Target, a nuclear transport factor 2 family protein from a Chloroflexota bacterium: MQLSGDDRTAIQDLVSRYNMAHDTDDVDGWLDTFTEDATFITGRSRREGHAELREFFLHGGERLPNVRHITYNSVFEPIEGESERVMMHSDLLVFRADDPPVLVLTRRYHDTLRRDGGEWRFERREITAD

Starting binder, a 125-residue nanobody: QVQLVESGGGSVQAGGSLRLSCAASGKISDGFSVGWFRQAPGKEREGVAALVVGIRETYYADSVKGRFTVSLDNAKNTVYLQMNSLKPEDTALYYCAALDVLGIGLSKPSPDHYWGQGTQVTVSA

Predicted structure:
């Protein structure tokens, strides 16, 4: 099943809200981009549900000023028989917005998105080095 | 998948220097944070120094800035900590650490970290 143009726009907004919330230390806004039962996979770790995600956000590491998360090159993969879920893969670029700006790292996202009550959220988000 | 082995710890008088080494046995890619934590008796493990592989950006705890230098030799897959002007307060068990994702800055210990077994540094007055 192909996503509608409205779905694609809503998902792009979701991705932007995730990054903006992260970069402005907005834990509630960041959590709102995830379903309540979401899984978040980072390297060796798997976190499940908003409580574990909140802990990761608040206590996972030093919060540096001027960090920007930029997600681009999103490619969707339909899930057979599913109209309320889609897989998405994208590039993550992380910059430090110094003078000059510095590209710090690149990663890939591998996501399952779920639509609940007309709203798209991350049901599963995995970050990989490649 | 990454194994880390520290060496170079020991005893030294205040004002002295030590160089810690950490040999890695797995791949450390661009964007990994590699570095050092320490734990004094009765204290929590704390970040000391970190380096982001690729761009080689470095981060230091305020207590060690100007005295400690972290570096990486890619050819040897080895992380170093040069410790100069050592103080008794630097006495601790020092751990090499690597973090696969989102390792900008100093971090708290995390389930995502790969850890070495630790090497003792003792600084006498």
């Amino acid at each position: 099943m192909q996503l509608s143009g409205d779905d694609r726009t809503a998902i792009q907004d979701l991705v932007s809200r995730y990054n903006m919330a992260h970069d402005t230390d907005d834990v509630d806004g960041w959590l709102d981009t995830f379903t309540e039962d979401a899984t978040f996979i980072t390297g060796r770790s798997r976190r499940e549900g908003h409580a574990e995600l909140r802990e990761f956000f608040l206590h996972g590491g030093e919060r540096l000023p001027n960090v920007r998360h930029i997600t681009y090159n999103s490619v969707f993969e339909p899930i057979e028989g599913e109209s309320e879920r889609v897989m998405m893969h994208s590039d993550l670029l992380v910059f430090r917005a110094d003078d000059p700006p510095v590209l710090v790292l690149t990663r890939r996202y591998h996501d399952t998105l779920r639509r609940d009550g007309g709203e798209w959220r991350f049901e599963r988000r995995e970050i990989t080095a490649d | 998948q990454v194994q880390l082995v520290e060496s170079g710890g020991g005893s030294v008088q205040a004002g002295g220097s030590l160089r810690l080494s950490c040999a890695a046995s797995g791949k450390i890619s661009d964007g990994f944070s590699v570095g050092w934590f320490r734990q004094a008796p009765g204290k929590e493990r704390e970040g000391v120094a970190a380096l982001v592989v690729g761009i080689r950006e470095t981060y230091y705890a305020d207590s060690v800035k100007g005295r400690f230098t972290v570096s990486l030799d890619n050819a040897k897959n080895t992380v170093y900590l040069q410790m100069n002007s050592l103080k008794p307060e630097d006495t601790a068990l020092y751990y090499c650490a690597a973090l696969d994702v989102l390792g900008i800055g100093l971090s708290k210990p995390s389930p995502d970290h790969y850890w070495g077994q630790g090497t003792q540094v003792t600084v006498s007055a």

The site on the target has a hydrophobic patch that includes Phe56, Leu64, Val94, Val104 and Leu105. It also offers a loop from Gly60 to Leu64, the polar Thr42 and Ser45, and the positively charged Arg44, Arg47, Arg96 and Arg107. The nanobody meets it with all three binding loops, CDR1, CDR2 and CDR3.

Residues are numbered sequentially along each chain, not by an antibody scheme. Each candidate is compared with its parent, the best design so far. Every structure and binding outcome here is computed, and none is measured.

## Candidate 1

What does D112L in CDR3 do?

Prediction: The swap is computed to be strongly unfavorable. In the parent, Asp112 forms a salt bridge with the target's Arg47 and hydrogen bonds to Thr42, Ser45 and the backbone of Arg44 and Ser45. Leucine can do neither, which probably explains why the candidate cannot be placed reliably on the target.

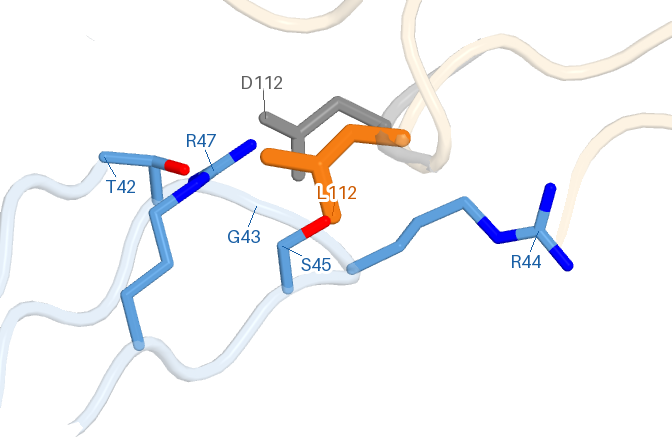
D112L laid onto the parent's pose, with the old side chain gray, the new one orange, and target residues including Thr42, Ser45 and Arg47 blue. Only one of the repeated predictions is pictured each time, with dashes for its possible hydrogen bonds; the description keeps to bonds found in a majority of the models.

## Candidate 2

How does G31E in CDR1 fare alongside H113D in CDR3?

Prediction: This candidate is predicted to bind far worse. The parent's Gly31 and His113 use their backbones to hydrogen bond with the target's Arg107 and Arg44, respectively. Acids might seem natural partners for those arginines, but no dependable pose emerges, and neither swap can be singled out.

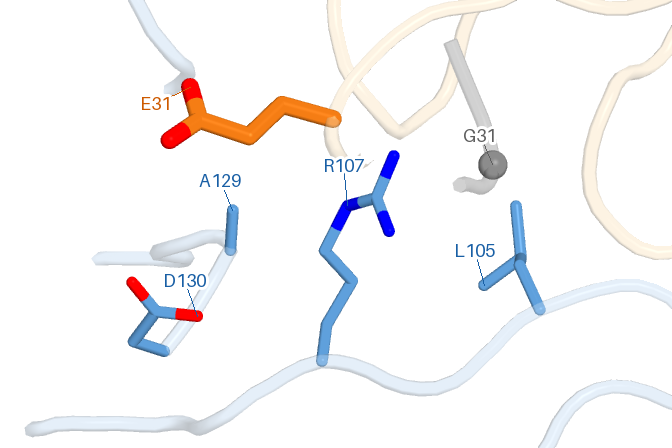
G31E laid onto the parent's pose, with the target's Leu105, Arg107, Ala129 and Asp130.

## Candidate 3

What happens with S110K in CDR3?

Prediction: The predicted effect is strongly negative. The binder's Ser110 has no consistent target contact, and the lysine version's placement is uncertain, so contacts do not explain the result. Repulsion from an arginine-rich site is one possibility.

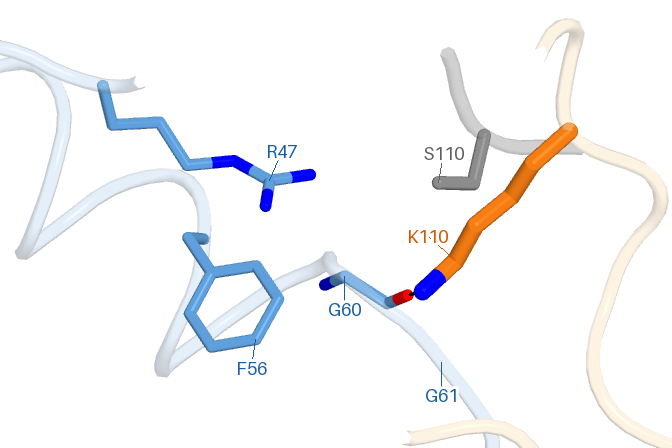
S110K with the target's Arg47, Phe56, Gly60 and Gly61.

## Candidate 4

What about two CDR3 swaps, L102I and D112G?

Prediction: The pair is predicted to be very harmful. The parent's Leu102 only grazes the target's Phe56, His69 and Leu105, whereas its Asp112 holds a polar network. No reliable pose is found. Losing the aspartate is the likelier cause, given D112L, though isoleucine may contribute.

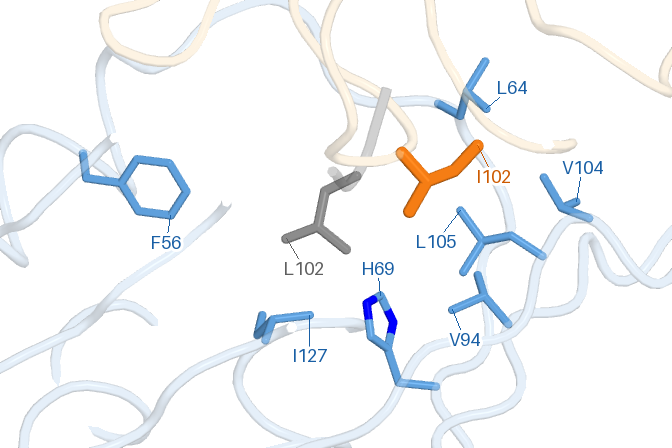
L102I among target residues including Phe56, His69 and Leu105.

## Candidate 5

How do S110A and Y114R, both in CDR3, affect the design?

Prediction: It is predicted to bind worse. The binder's Ser110 has no regular partner to lose, but its Tyr114 rests against the target's Arg44. Replacing that ring with a like charge could account for the unresolved pose, although alanine's share is unknown.

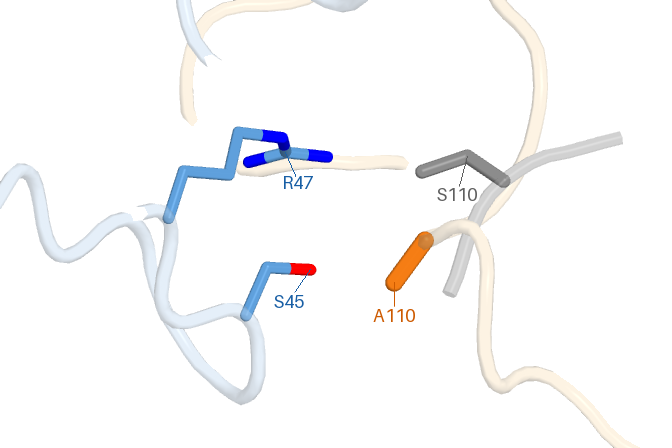
S110A with the target's Ser45 and Arg47.

## Candidate 6

What does Y114T do by itself?

Prediction: This swap is computed to be unfavorable. The parent's tyrosine lies against the target's Arg44, while the threonine version has no well-defined placement. A short, branched side chain probably cannot replace the broad face that a ring offers arginine.

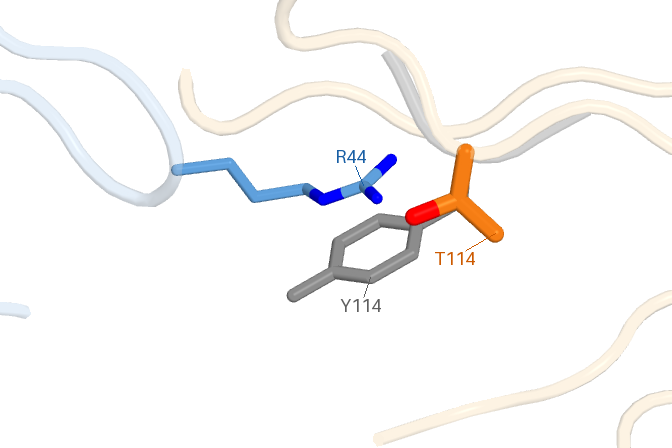
Y114T laid onto the parent's pose, with the target's Arg44.

## Candidate 7

What if I55T in CDR2 accompanies Y114I in CDR3?

Prediction: The predicted effect is negative. The binder's Ile55, which sits against the target's Val104, becomes smaller and more polar, and the ring beside the target's Arg44 is removed. Either change could matter, and the pose is too uncertain to show new contacts.

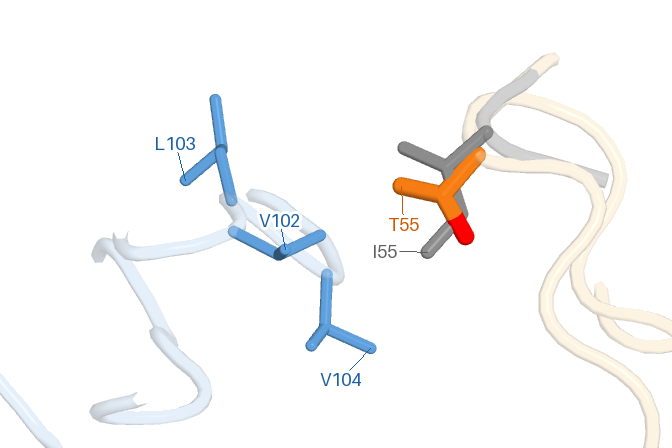
I55T with the target's Val102, Leu103 and Val104.

## Candidate 8

How do I55V in CDR2 and D100N in CDR3 fare?

Prediction: Together they are predicted to be harmful. Valine shortens the side chain touching the target's Val104. Asparagine removes a negative charge, though the parent's Asp100 bonds to the target's Arg107 through its backbone. With no trustworthy pose, the cause stays open, and the starting design remains the parent.

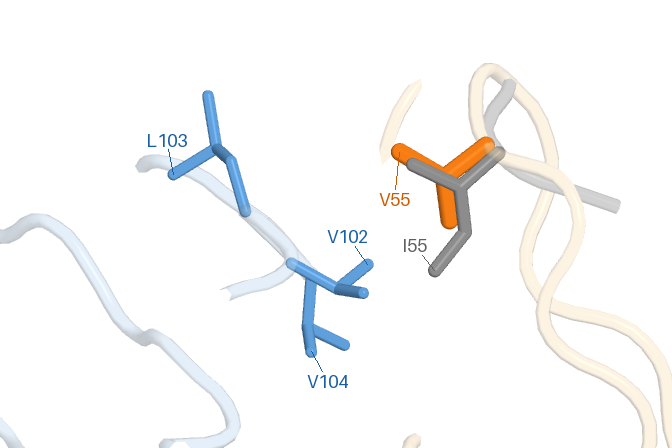
I55V with the target's Val102, Leu103 and Val104.

## Candidate 9

What comes of L102F in CDR3?

Prediction: The candidate is predicted to bind far better and becomes the parent. Leucine only brushes the surface, whereas phenylalanine nestles against the target's Leu64, Val67, His69, Val94, Val104 and Leu105. The larger, flat ring appears to fill a mostly hydrophobic pocket that leucine leaves partly empty.

Elsewhere, the binder's Phe32 now meets the target's Arg107, and the binder's Val52 meets the target's Leu64. The binder's Asp100 trades its bond to the target's Arg107 for one to the Arg44 backbone.

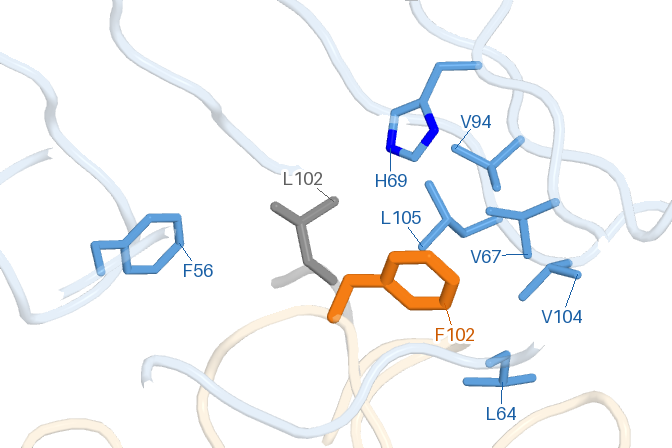
L102F among target residues including Leu64, His69, Val94, Val104 and Leu105.

## Candidate 10

How does the new parent respond to V52P in CDR2?

Prediction: The change is computed to be strongly unfavorable. Proline loses valine's contact with the target's Leu64, and the pose shifts. The binder's Ile55 moves from the target's Val104 to Leu64, while the binder's Asp30 and Phe32 lose their contacts with the target's Arg107. New contacts from the binder's Gly31 and Val53 apparently do not compensate. Proline's rigid backbone may distort the loop.

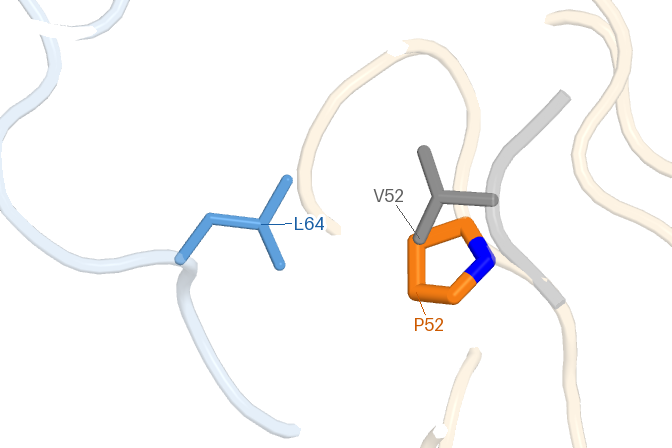
V52P with the target's Leu64.

## Candidate 11

What follows from F32V in CDR1 plus V101P in CDR3?

Prediction: This design is predicted to bind far worse. In the parent, Phe32 leans on the target's Arg107 and Val101 on the target's Phe56. The candidate has no convincing pose. A proline next to the binder's Phe102 might misdirect that ring, but the lost CDR1 aromatic could matter too.

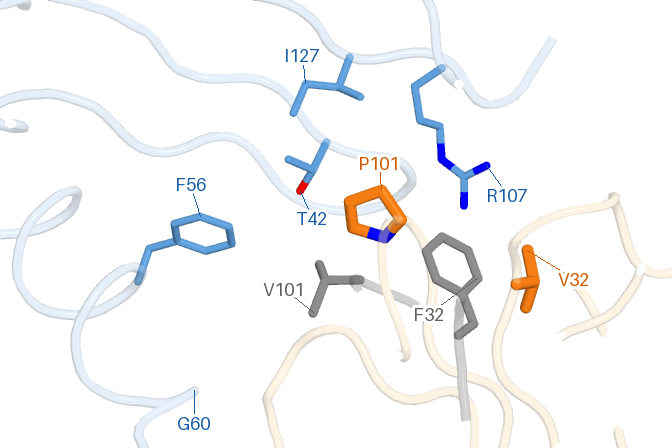
V101P and F32V with target residues including Thr42, Phe56 and Arg107.

## Candidate 12

What do S29Y in CDR1 and G103R in CDR3 do together?

Prediction: They are predicted to be helpful, and both are carried forward. The original serine and glycine hardly reach the target. Now the binder's Tyr29 touches the target's Ala129, and Arg103 lies along the target's Phe56 and Gly60 to Arg63, hydrogen bonding to the backbones of Phe56, Phe57 and Gly61.

Arginine suits exposed backbone carbonyls, which may outweigh the like charge of the target's nearby Arg63 and some lost contacts, including that of the binder's Phe32. Neither swap is tested alone, so the credit stays with the pair.

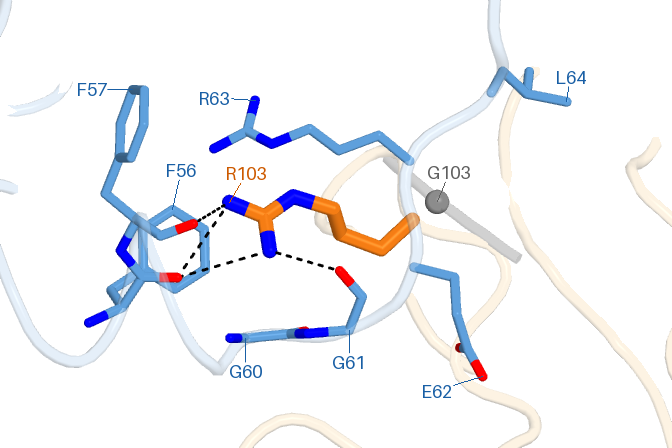
G103R with the target's Phe56, Phe57 and Gly60 through Leu64.

## Candidate 13

What is the effect of Y114W in CDR3?

Prediction: The swap is predicted to be harmless but no real gain, so the parent stays. Tryptophan rests on the target's Arg44 as tyrosine does. Set beside the threonine result, this suggests that the position needs a broad ring and accepts either.

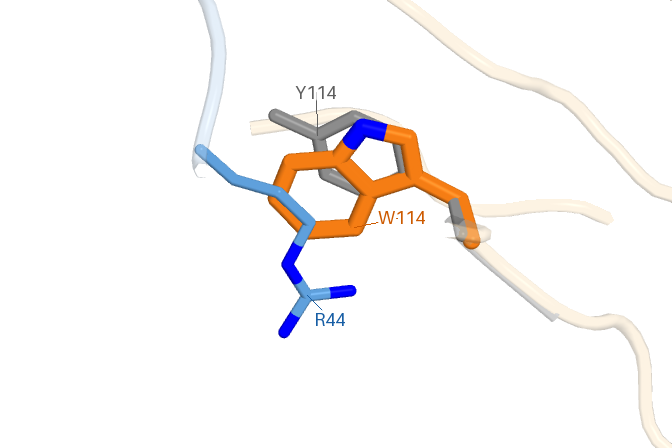
Y114W with the target's Arg44.

## Candidate 14

How does F32Y in CDR1 compare?

Prediction: The predicted effect is about neutral, and the swap is not kept. Both rings only skim the target's Arg107, so the added hydroxyl seems to find no use. Elsewhere, the binder's Asp100 takes over from Asp112 on the target's Arg44 backbone, and the binder's Arg103 loses its bond to the target's Phe57.

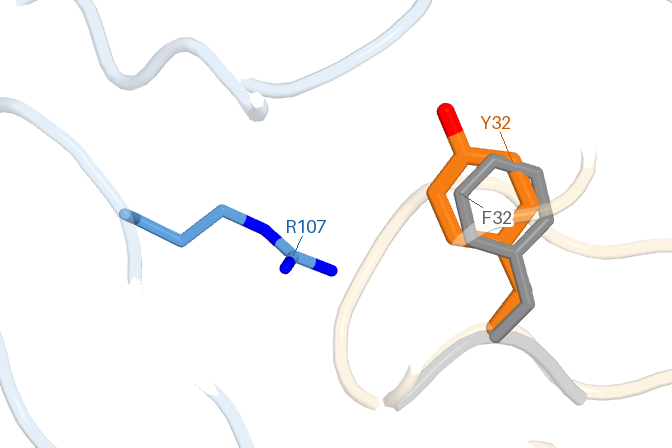
F32Y with the target's Arg107.

## Candidate 15

What happens when G31F in CDR1 is paired with Y114W?

Prediction: The combination is computed to be favorable, and both swaps are kept. The parent's Gly31 only brushes the target, while Phe31 makes a backbone hydrogen bond to the target's Arg107. The binder's Trp114 keeps the contact with the target's Arg44. Because Y114W alone is neutral on this parent, G31F probably drives the gain.

Its effect may come through repositioning CDR1. The binder's Phe32 now reaches the target's Leu64 and Leu105, while the binder's Asp30 gives up its bond to the target's Arg107 and replaces Tyr29 against the target's Ala129.

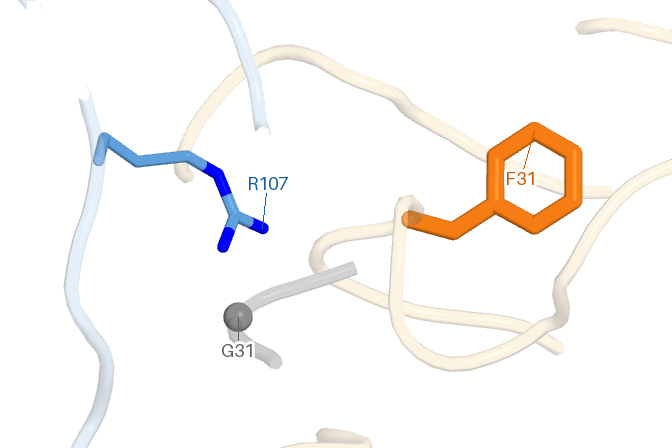
G31F with the target's Arg107, the old binder laid onto the new pose.

## What the target wants

The best design carries S29Y, G31F, L102F, G103R and Y114W. It is predicted to bind far better than the start, with a confidently modelled interface.

Its sequence: QVQLVESGGGSVQAGGSLRLSCAASGKIYDFFSVGWFRQAPGKEREGVAALVVGIRETYYADSVKGRFTVSLDNAKNTVYLQMNSLKPEDTALYYCAALDVFRIGLSKPSPDHWWGQGTQVTVSA

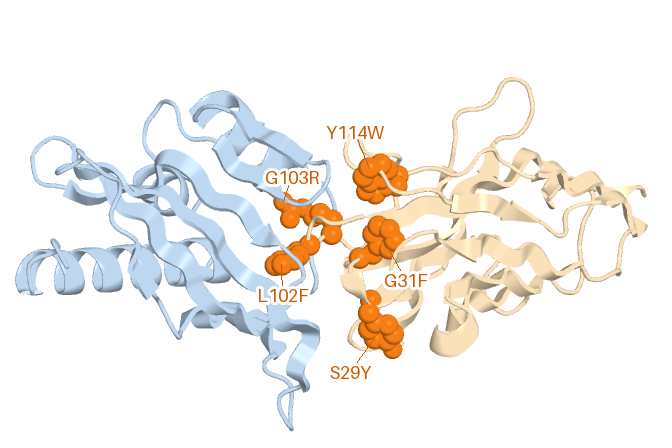
The whole final complex, with the target pale blue, the binder pale orange and side chains that differ from the start as orange spheres.

The predictions favor an interface led by CDR3. Binder position 102 suits phenylalanine, which ends up against the target's Leu92, Leu105, Arg107 and Ile127. Position 112 suits aspartate, facing the target's Ser45 and Arg47, and position 114 suits an aromatic ring against the target's Arg44. Arginine at 103, bonding to the target's backbone, is favored together with tyrosine at 29.

In support, the predictions favor phenylalanine at binder position 31, an aromatic at 32, and keeping the hydrophobic Val52 and Ile55 against the target's Leu64 and Val104. They disfavor removing the binder's Asp112 or its ring at 114, and placing lysine at 110 or proline at 52. Proline at 101, acids at 31 and 113, and the swaps at 55 and 100 also warrant caution, though that evidence comes only from paired swaps.